# Reading the interface of a minibinder against YgiN

The starting design is a 79-residue minibinder that lays two helices against the quinol monooxygenase YgiN from the Terrabacteria group. All structures and binding effects described here are computed predictions, not laboratory measurements.

Target sequence: MSRYGMNVKFTAQPGQREALADILLEAAELARPDRDCELYIVHVSDTEPDTIWVNEVWSSKDAHDAALALEETRASIQRAMPLIAGVEAISLLPLGGKGL

Starting design: SELFEAEGGEPSEFILYLFRIAFEIIAELRERAEAGDEEAARELREWQRYYIRWFERHAHLVAPEEREELLELYEEARQ

Predicted starting complex, target first:
């Protein structure tokens, strides 16, 4: 099975980037004991005040999809969605790198 | 074109997943509001507004064959 990567760009509602980032960091902490989640990093853009980038690497796409099905993930999404004005995502095939 | 469609499909799968979550939330709130939960009724109206804005901004990111499902969910969510 190949590793699965995803980069997600979130645009927060005006003034809500910190609140949204807090929810995403909580999701990252929930993912920490899951060995199938190999990387989950939340960034704020230093040039676009409403933008957050999340970089993810999973041991497989199936592992990523299973994580999306967890009740805690759905609860986090329910809390986050009102704070999100937009989302763009791309799927990737990680080759490796420092930190992996 | 098949490689392009496969790549486009994966990003659209995540966007579609988010739409389905929002629809499920709206459906749950509607059931509670119909049962007399006034807080759920207020939250339902907020979620319906969020869903409409989400649809307007993101529907074009979903593959054309999946847009029909989104339109059905959109029409139901607006009620």
């Amino acid at each position: 099975m190949s590793r699965y990567g995803m980069n997600v760009k979130f645009t927060a509602q005006p003034g809500q980037r910190e609140a949204l980032a807090d929810i995403l960091l909580e999701a990252a902490e929930l993912a920490r004991p899951d060995r199938d989640c190999e990387l989950y990093i939340v960034h704020v853009s230093d040039t676009e005040p409403d933008t957050i980038w999340v970089n993810e690497v999973w041991s497989s796409k199936d592992a990523h999809d299973a994580a999306l099905a967890l009740e805690e993930t759905r609860a986090s999404i329910q809390r986050a969605m009102p704070l999100i004005a937009g989302v763009e995502a791309i799927s990737l095939l990680p080759l490796g790198g420092k930190g992996l | 074109s098949e490689l392009f469609e496969a790549e486009g499909g994966e990003p659209s799968e995540f966007i579609l997943y988010l739409f389905r979550i929002a629809f499920e939330i709206i459906a749950e709130l509607r059931e509670r509001a119909e049962a007399g939960d006034e807080e759920a009724a207020r939250e339902l109206r907020e979620w319906q507004r969020y869903y409409i804005r989400w649809f307007e901004r993101h529907a074009h990111l979903v593959a054309p064959e999946e847009r029909e499902e989104l339109l059905e969910l959109y029409e139901e969510a607006r009620q």

On the binder's first helix, Phe14, Ile15, Tyr17, Leu18 and Ile21 cover a largely nonpolar target surface that includes Met6, Leu68, Ile77 and Val87. Binder Glu13 and Glu24 form salt bridges with target Lys61 and Arg74, respectively. From the second helix, Trp47, Tyr50, Trp54, Arg57 and His58 follow the target from Gln78 to Val87. Each mutant is made from, and compared with, the best design so far.

## P11E and I15M

Q: What do P11E and I15M do on the first helix?

A: Predicted affinity falls, and the starting design stays. Glu11 lies against target Ala89 and Ile90, but Met15 only grazes target Val87, where isoleucine packs well. Binder His58 also loses its hydrogen bond to the Val87 backbone, so losses along this strand may outweigh the gain.

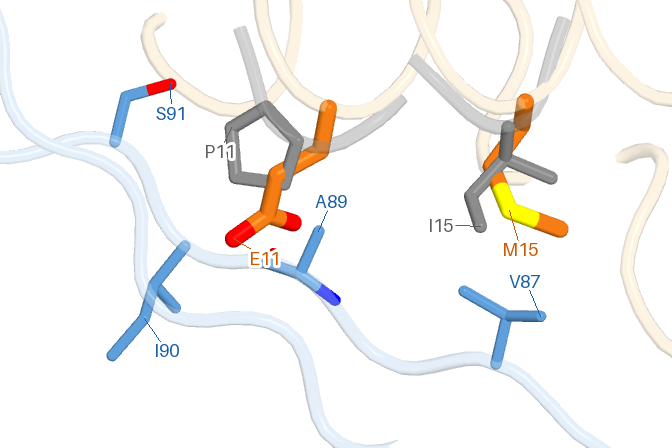
P11E and I15M beside target Val87, Ala89 and Ile90, with old side chains gray, new ones orange and target residues blue. Each close-up shows one of several predicted models, with close polar atoms joined by dashes; the text follows the consensus of the predictions, so the two can differ.

## P11Q and F23H

Q: How does P11Q fare alongside F23H?

A: This mutant is predicted to bind better, and both substitutions carry forward. Gln11 rests on target Ala89, which proline hardly reaches, while binder position 23 makes no lasting contact either way. Glutamine is the more obvious contributor, though its effect is not isolated.

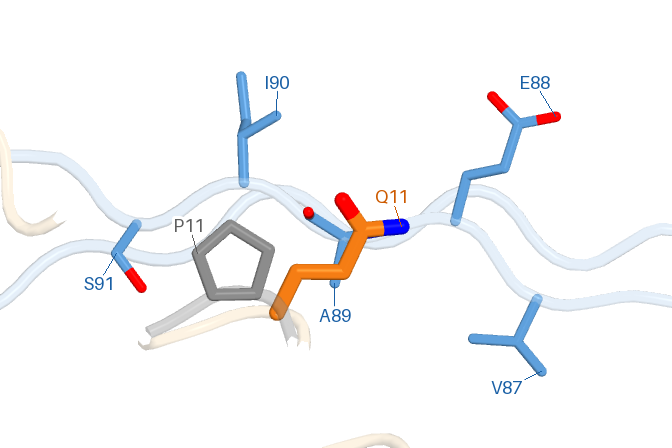
P11Q beside the target strand from Val87 to Ser91.

## Y17F and W54V

Q: What happens with Y17F and W54V, one on each helix?

A: The modelled interaction gets much weaker, and neither is kept. Phe17 still meets target Leu68 and Ile77 but lacks the hydroxyl that bonds to the Leu68 backbone. Val54 gives up tryptophan's packing on target Met81 and Val87 and only brushes Ile84. Either loss could matter.

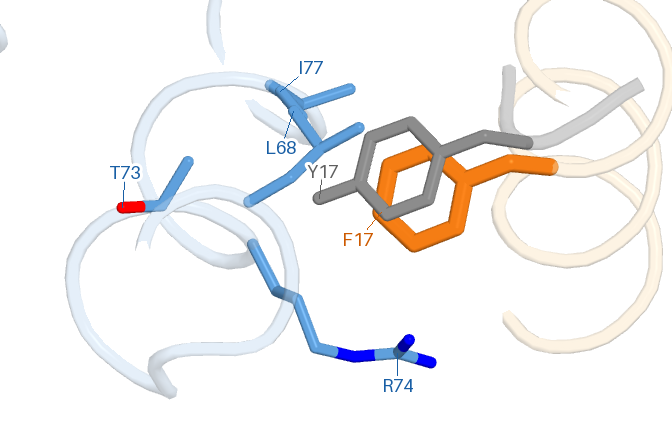
Y17F with target Leu68 and Ile77.

## A22K and W47Y

Q: How do A22K and W47Y work out near target Met81?

A: The calculation disfavors them, so they are dropped. Lys22 reaches Met81 better than alanine does, but Tyr47 makes only faint contact with target Met81 and Pro82. The smaller ring probably covers this nonpolar patch less well.

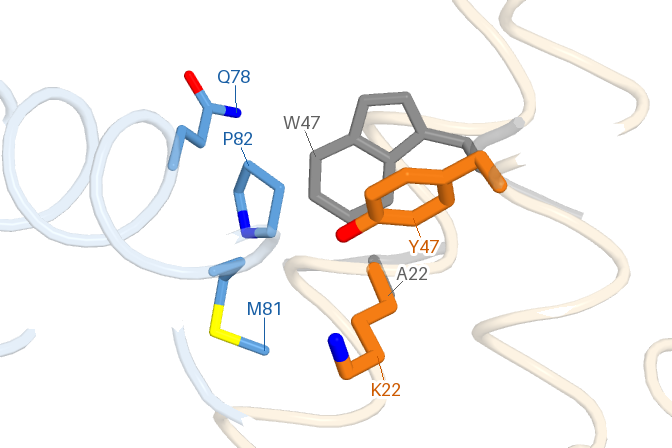
W47Y and A22K near target Gln78, Met81 and Pro82.

## A6S and E10A

Q: What follows from A6S in a binder loop and E10A on the first helix?

A: Predicted affinity rises, and both are kept. Ser6 has no steady target contact. Ala10 still touches target Ser91 but gives up glutamate's hydrogen bond to target Tyr4 and salt bridge to Lys61. Meanwhile, binder Gln11 gains a hydrogen bond to the target's Ala89 backbone, and Phe14 meets target Val8. The smaller residue may let the helix settle differently.

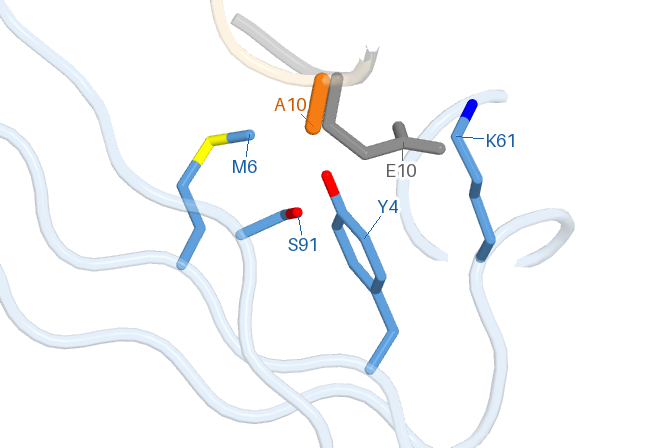
E10A with target Tyr4, Lys61 and Ser91.

## A10M and F14R

Q: What is the effect of the longer side chains in A10M and F14R?

A: They are predicted to weaken binding greatly and are discarded. Met10 scarcely reaches target Ser91. Arg14 finds a salt bridge with target Glu56 and a hydrogen bond to His64, but loses phenylalanine's contacts with target Val8, Leu68 and Val87. Polar partners may not repay the cost of placing a charge on this greasy surface.

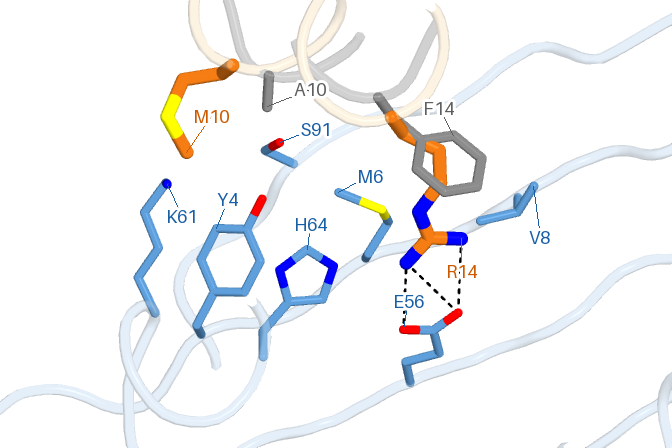
F14R and A10M among target Met6, Val8, Glu56, His64 and Ser91.

## Y17E and R57A

Q: How does the design respond to Y17E with R57A?

A: It is predicted to bind worse, so neither stays. Glu17 pairs with target Arg74 but loses Ile77 and the bond to the Leu68 backbone. Ala57 lacks arginine's hydrogen bond to the target's Ala85 backbone, and the first helix loses packing on target Val87. The new salt bridge apparently cannot compensate.

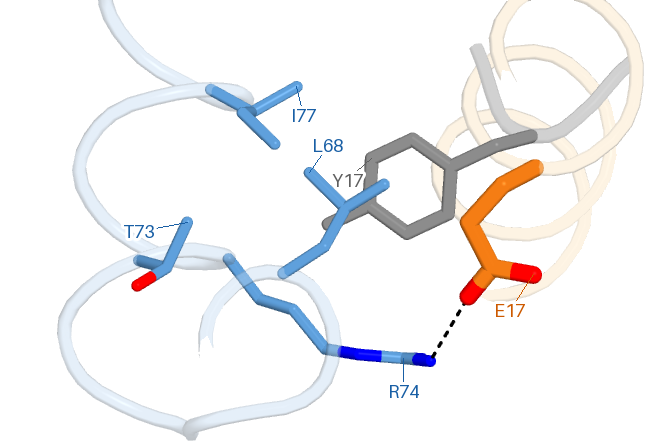
Y17E with target Leu68, Arg74 and Ile77.

## E13A and Y17H

Q: What about E13A together with Y17H?

A: The modelled interaction gets weaker, and the pair is set aside. His17 preserves the hydrogen bond to target Leu68 but no longer meets Ile77, while Ala13 cannot pair with target Lys61. Keeping that backbone bond seems insufficient when these other contacts go.

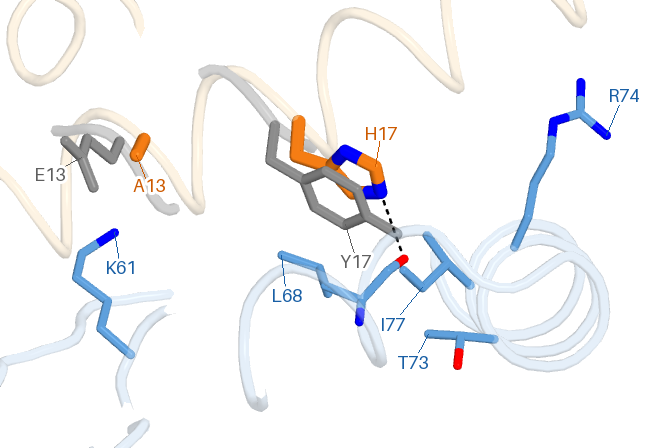
Y17H and E13A near target Lys61, Leu68 and Ile77.

## E5G and W54F

Q: Where do E5G in the loop and W54F on the second helix lead?

A: The calculation favors this mutant, making it the best design so far. Position 5 has no steady target contact before or after. Phe54 retains target Met81 but lets go of Ile84 and Val87, and binder Arg57 loses its bond to the target backbone. The contacts do not explain the gain.

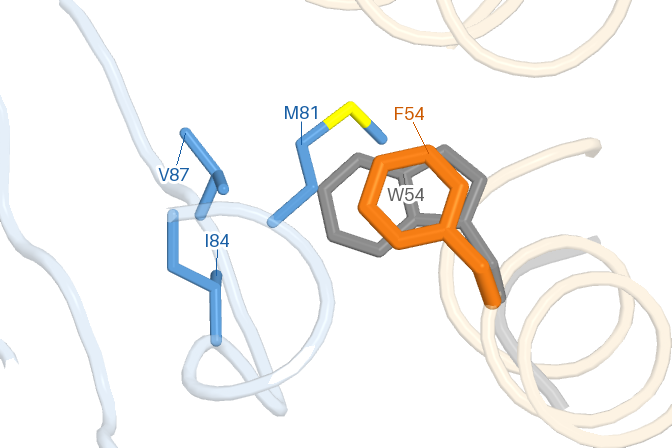
W54F beside target Met81, Ile84 and Val87.

## F4Y and E13Q

Q: What comes of F4Y and E13Q?

A: Predicted affinity is about unchanged, and neither is adopted. Binder position 4 stays out of the interface. Gln13 replaces the salt bridge to target Lys61 with a hydrogen bond, suggesting that a neutral polar partner can serve here.

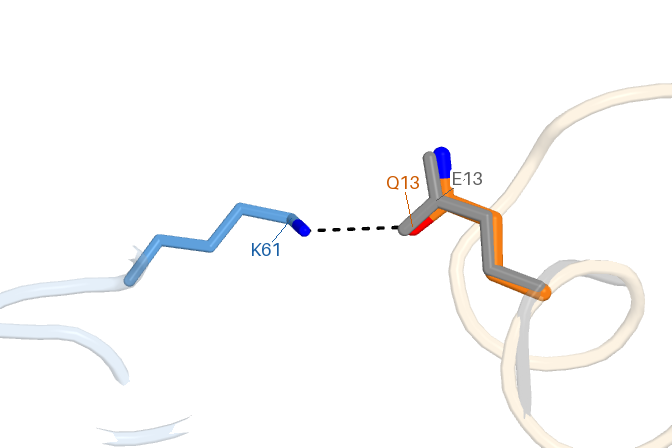
E13Q with target Lys61.

## Y17K and E24F

Q: How do Y17K and E24F affect the design?

A: Predicted affinity falls, so both are left behind. Lys17 trades the bond to target Leu68's backbone and the Ile77 contact for a salt bridge with target Asp65, close to the like-charged Lys61. Phe24 leans on target Arg74 but cannot pair with its charge as glutamate does.

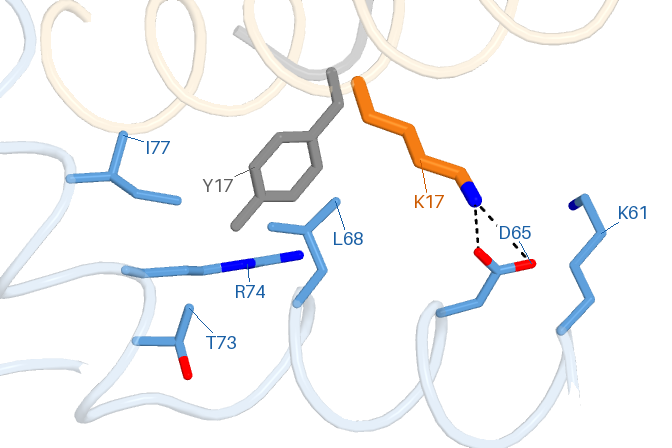
Y17K among target Lys61, Asp65, Leu68 and Ile77.

## Q11M and Y17K

Q: And when Y17K comes with Q11M?

A: This pair is also disfavored by the calculation and dropped. Lys17 again sits near target Asp65 and Lys61, now without packing on Leu68. Met11 touches target Glu88 but loses glutamine's bond to the Ala89 backbone. The shared lysine is a plausible culprit, although it never appears alone.

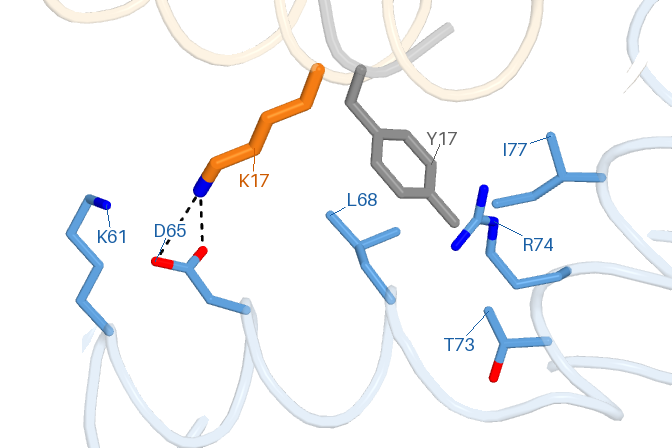
Y17K with target Lys61, Asp65 and Leu68.

## F14R and I21S

Q: What does F14R do in company with I21S?

A: The mutant is predicted to bind worse and is not kept. Arg14 again reaches target Glu56 and His64 at the expense of Leu68 and Val87. Isoleucine at 21 spans target Arg74, Ile77, Gln78 and Met81, whereas serine only skims Ile77 and Met81. Both substitutions remove nonpolar packing, the likely cause.

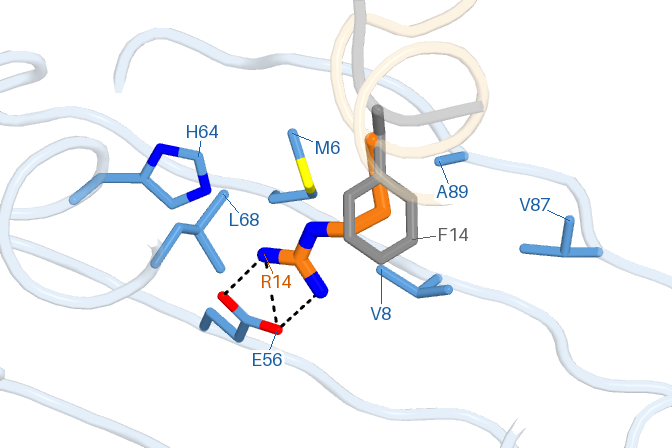
F14R among target Met6, Glu56, His64, Leu68 and Val87.

## L18V and I21V

Q: What happens when L18V and I21V shorten two nonpolar side chains?

A: The modelled interaction gets weaker, and the longer residues stay. Val18 loses target Val87, and Val21 loses target Gln78 and Met81. Binder Tyr50 also loses its hydrogen bonds to the target backbone at Met81 and Ile84. Reach appears to matter as well as nonpolar character.

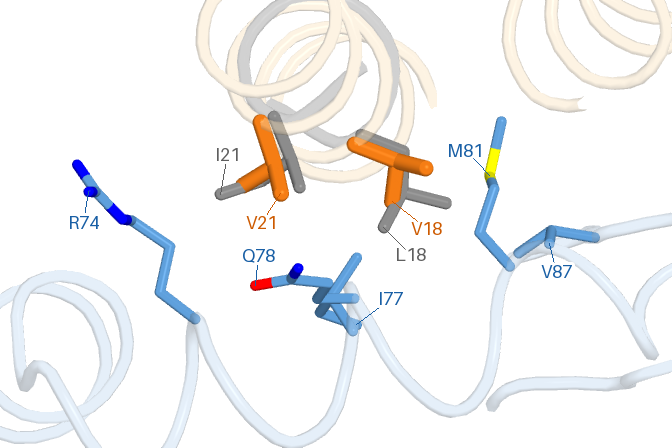
I21V and L18V against target Ile77, Gln78, Met81 and Val87.

## I52R and H58T

Q: How do I52R and H58T fare on the second helix?

A: They are predicted to weaken binding, and neither carries forward. Position 52 has no lasting target contact in either form. His58 lies on target Gly86 and bonds to the Val87 backbone, while the shorter Thr58 does neither, making it the likelier cause.

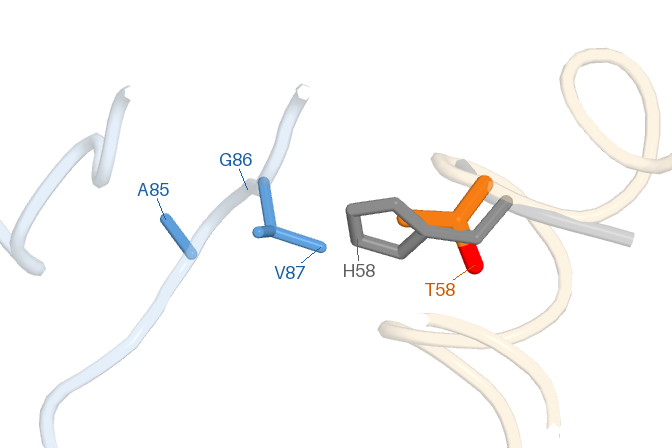
H58T beside target Ala85, Gly86 and Val87.

## F4Y and W47L

Q: What results from F4Y with W47L?

A: Predicted affinity falls, and the pair is dropped. Binder Tyr4 again stays out of the interface, while Leu47 loses tryptophan's hold on target Met81 and Pro82. Since F4Y also appears in a mutant with little predicted change, W47L is probably responsible.

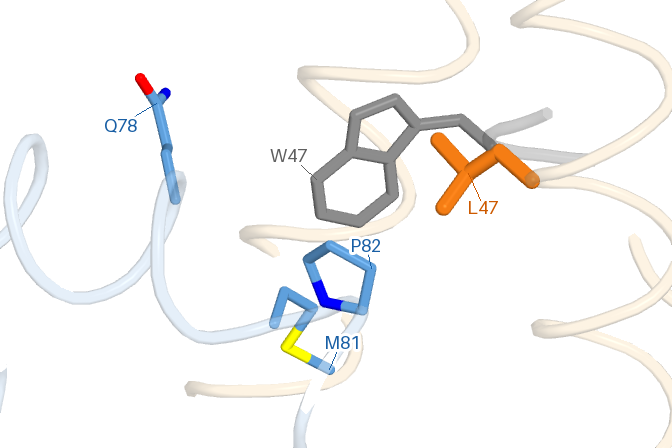
W47L near target Gln78, Met81 and Pro82.

## The final design

The best design overall carries E5G, A6S, E10A, P11Q, F23H and W54F. It is predicted to bind far better than the starting design, and its interface is modelled with confidence.

Final design: SELFGSEGGAQSEFILYLFRIAHEIIAELRERAEAGDEEAARELREWQRYYIRFFERHAHLVAPEEREELLELYEEARQ

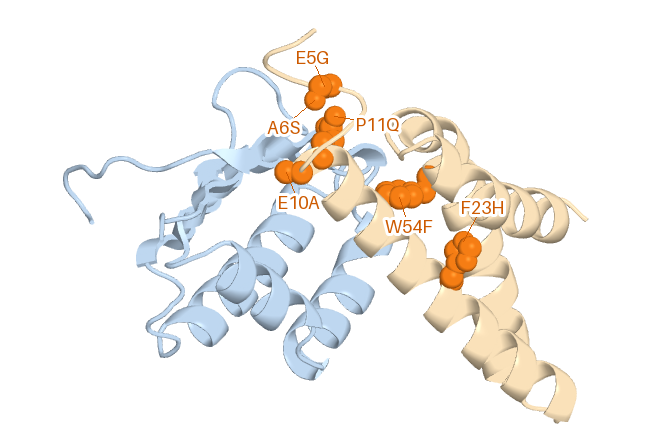
The whole final complex, with the target pale blue, the binder pale orange and side chains that differ from the start as orange spheres.

## What this target wants from a binder

Because substitutions come in pairs, preferences at single positions are inferences. On the binder's first helix, the predictions favor large nonpolar side chains: Phe14 against target Met6, Leu68 and Val87, with Leu18 and Ile21 reaching target Met81. Binder Tyr17 combines ring packing with a hydrogen bond to the target backbone, and every mutant replacing it is disfavored.

On the second helix, they favor Trp47 over target Met81 and Pro82, an aromatic ring at 54, and His58 at the target's Val87 backbone. Binder Tyr50 adds backbone hydrogen bonds, though no substitution tests it. Around this core, the calculation prefers a small Ala10, a hydrogen-bonding Gln11, glutamate or glutamine at 13 for target Lys61, and Glu24 for target Arg74.

The predictions argue against shrinking binder positions 18, 21, 47 or 58, and against valine at 54. They also disfavor charges at 14 and 17, where new salt bridges repeatedly come with lost packing and weaker predicted binding.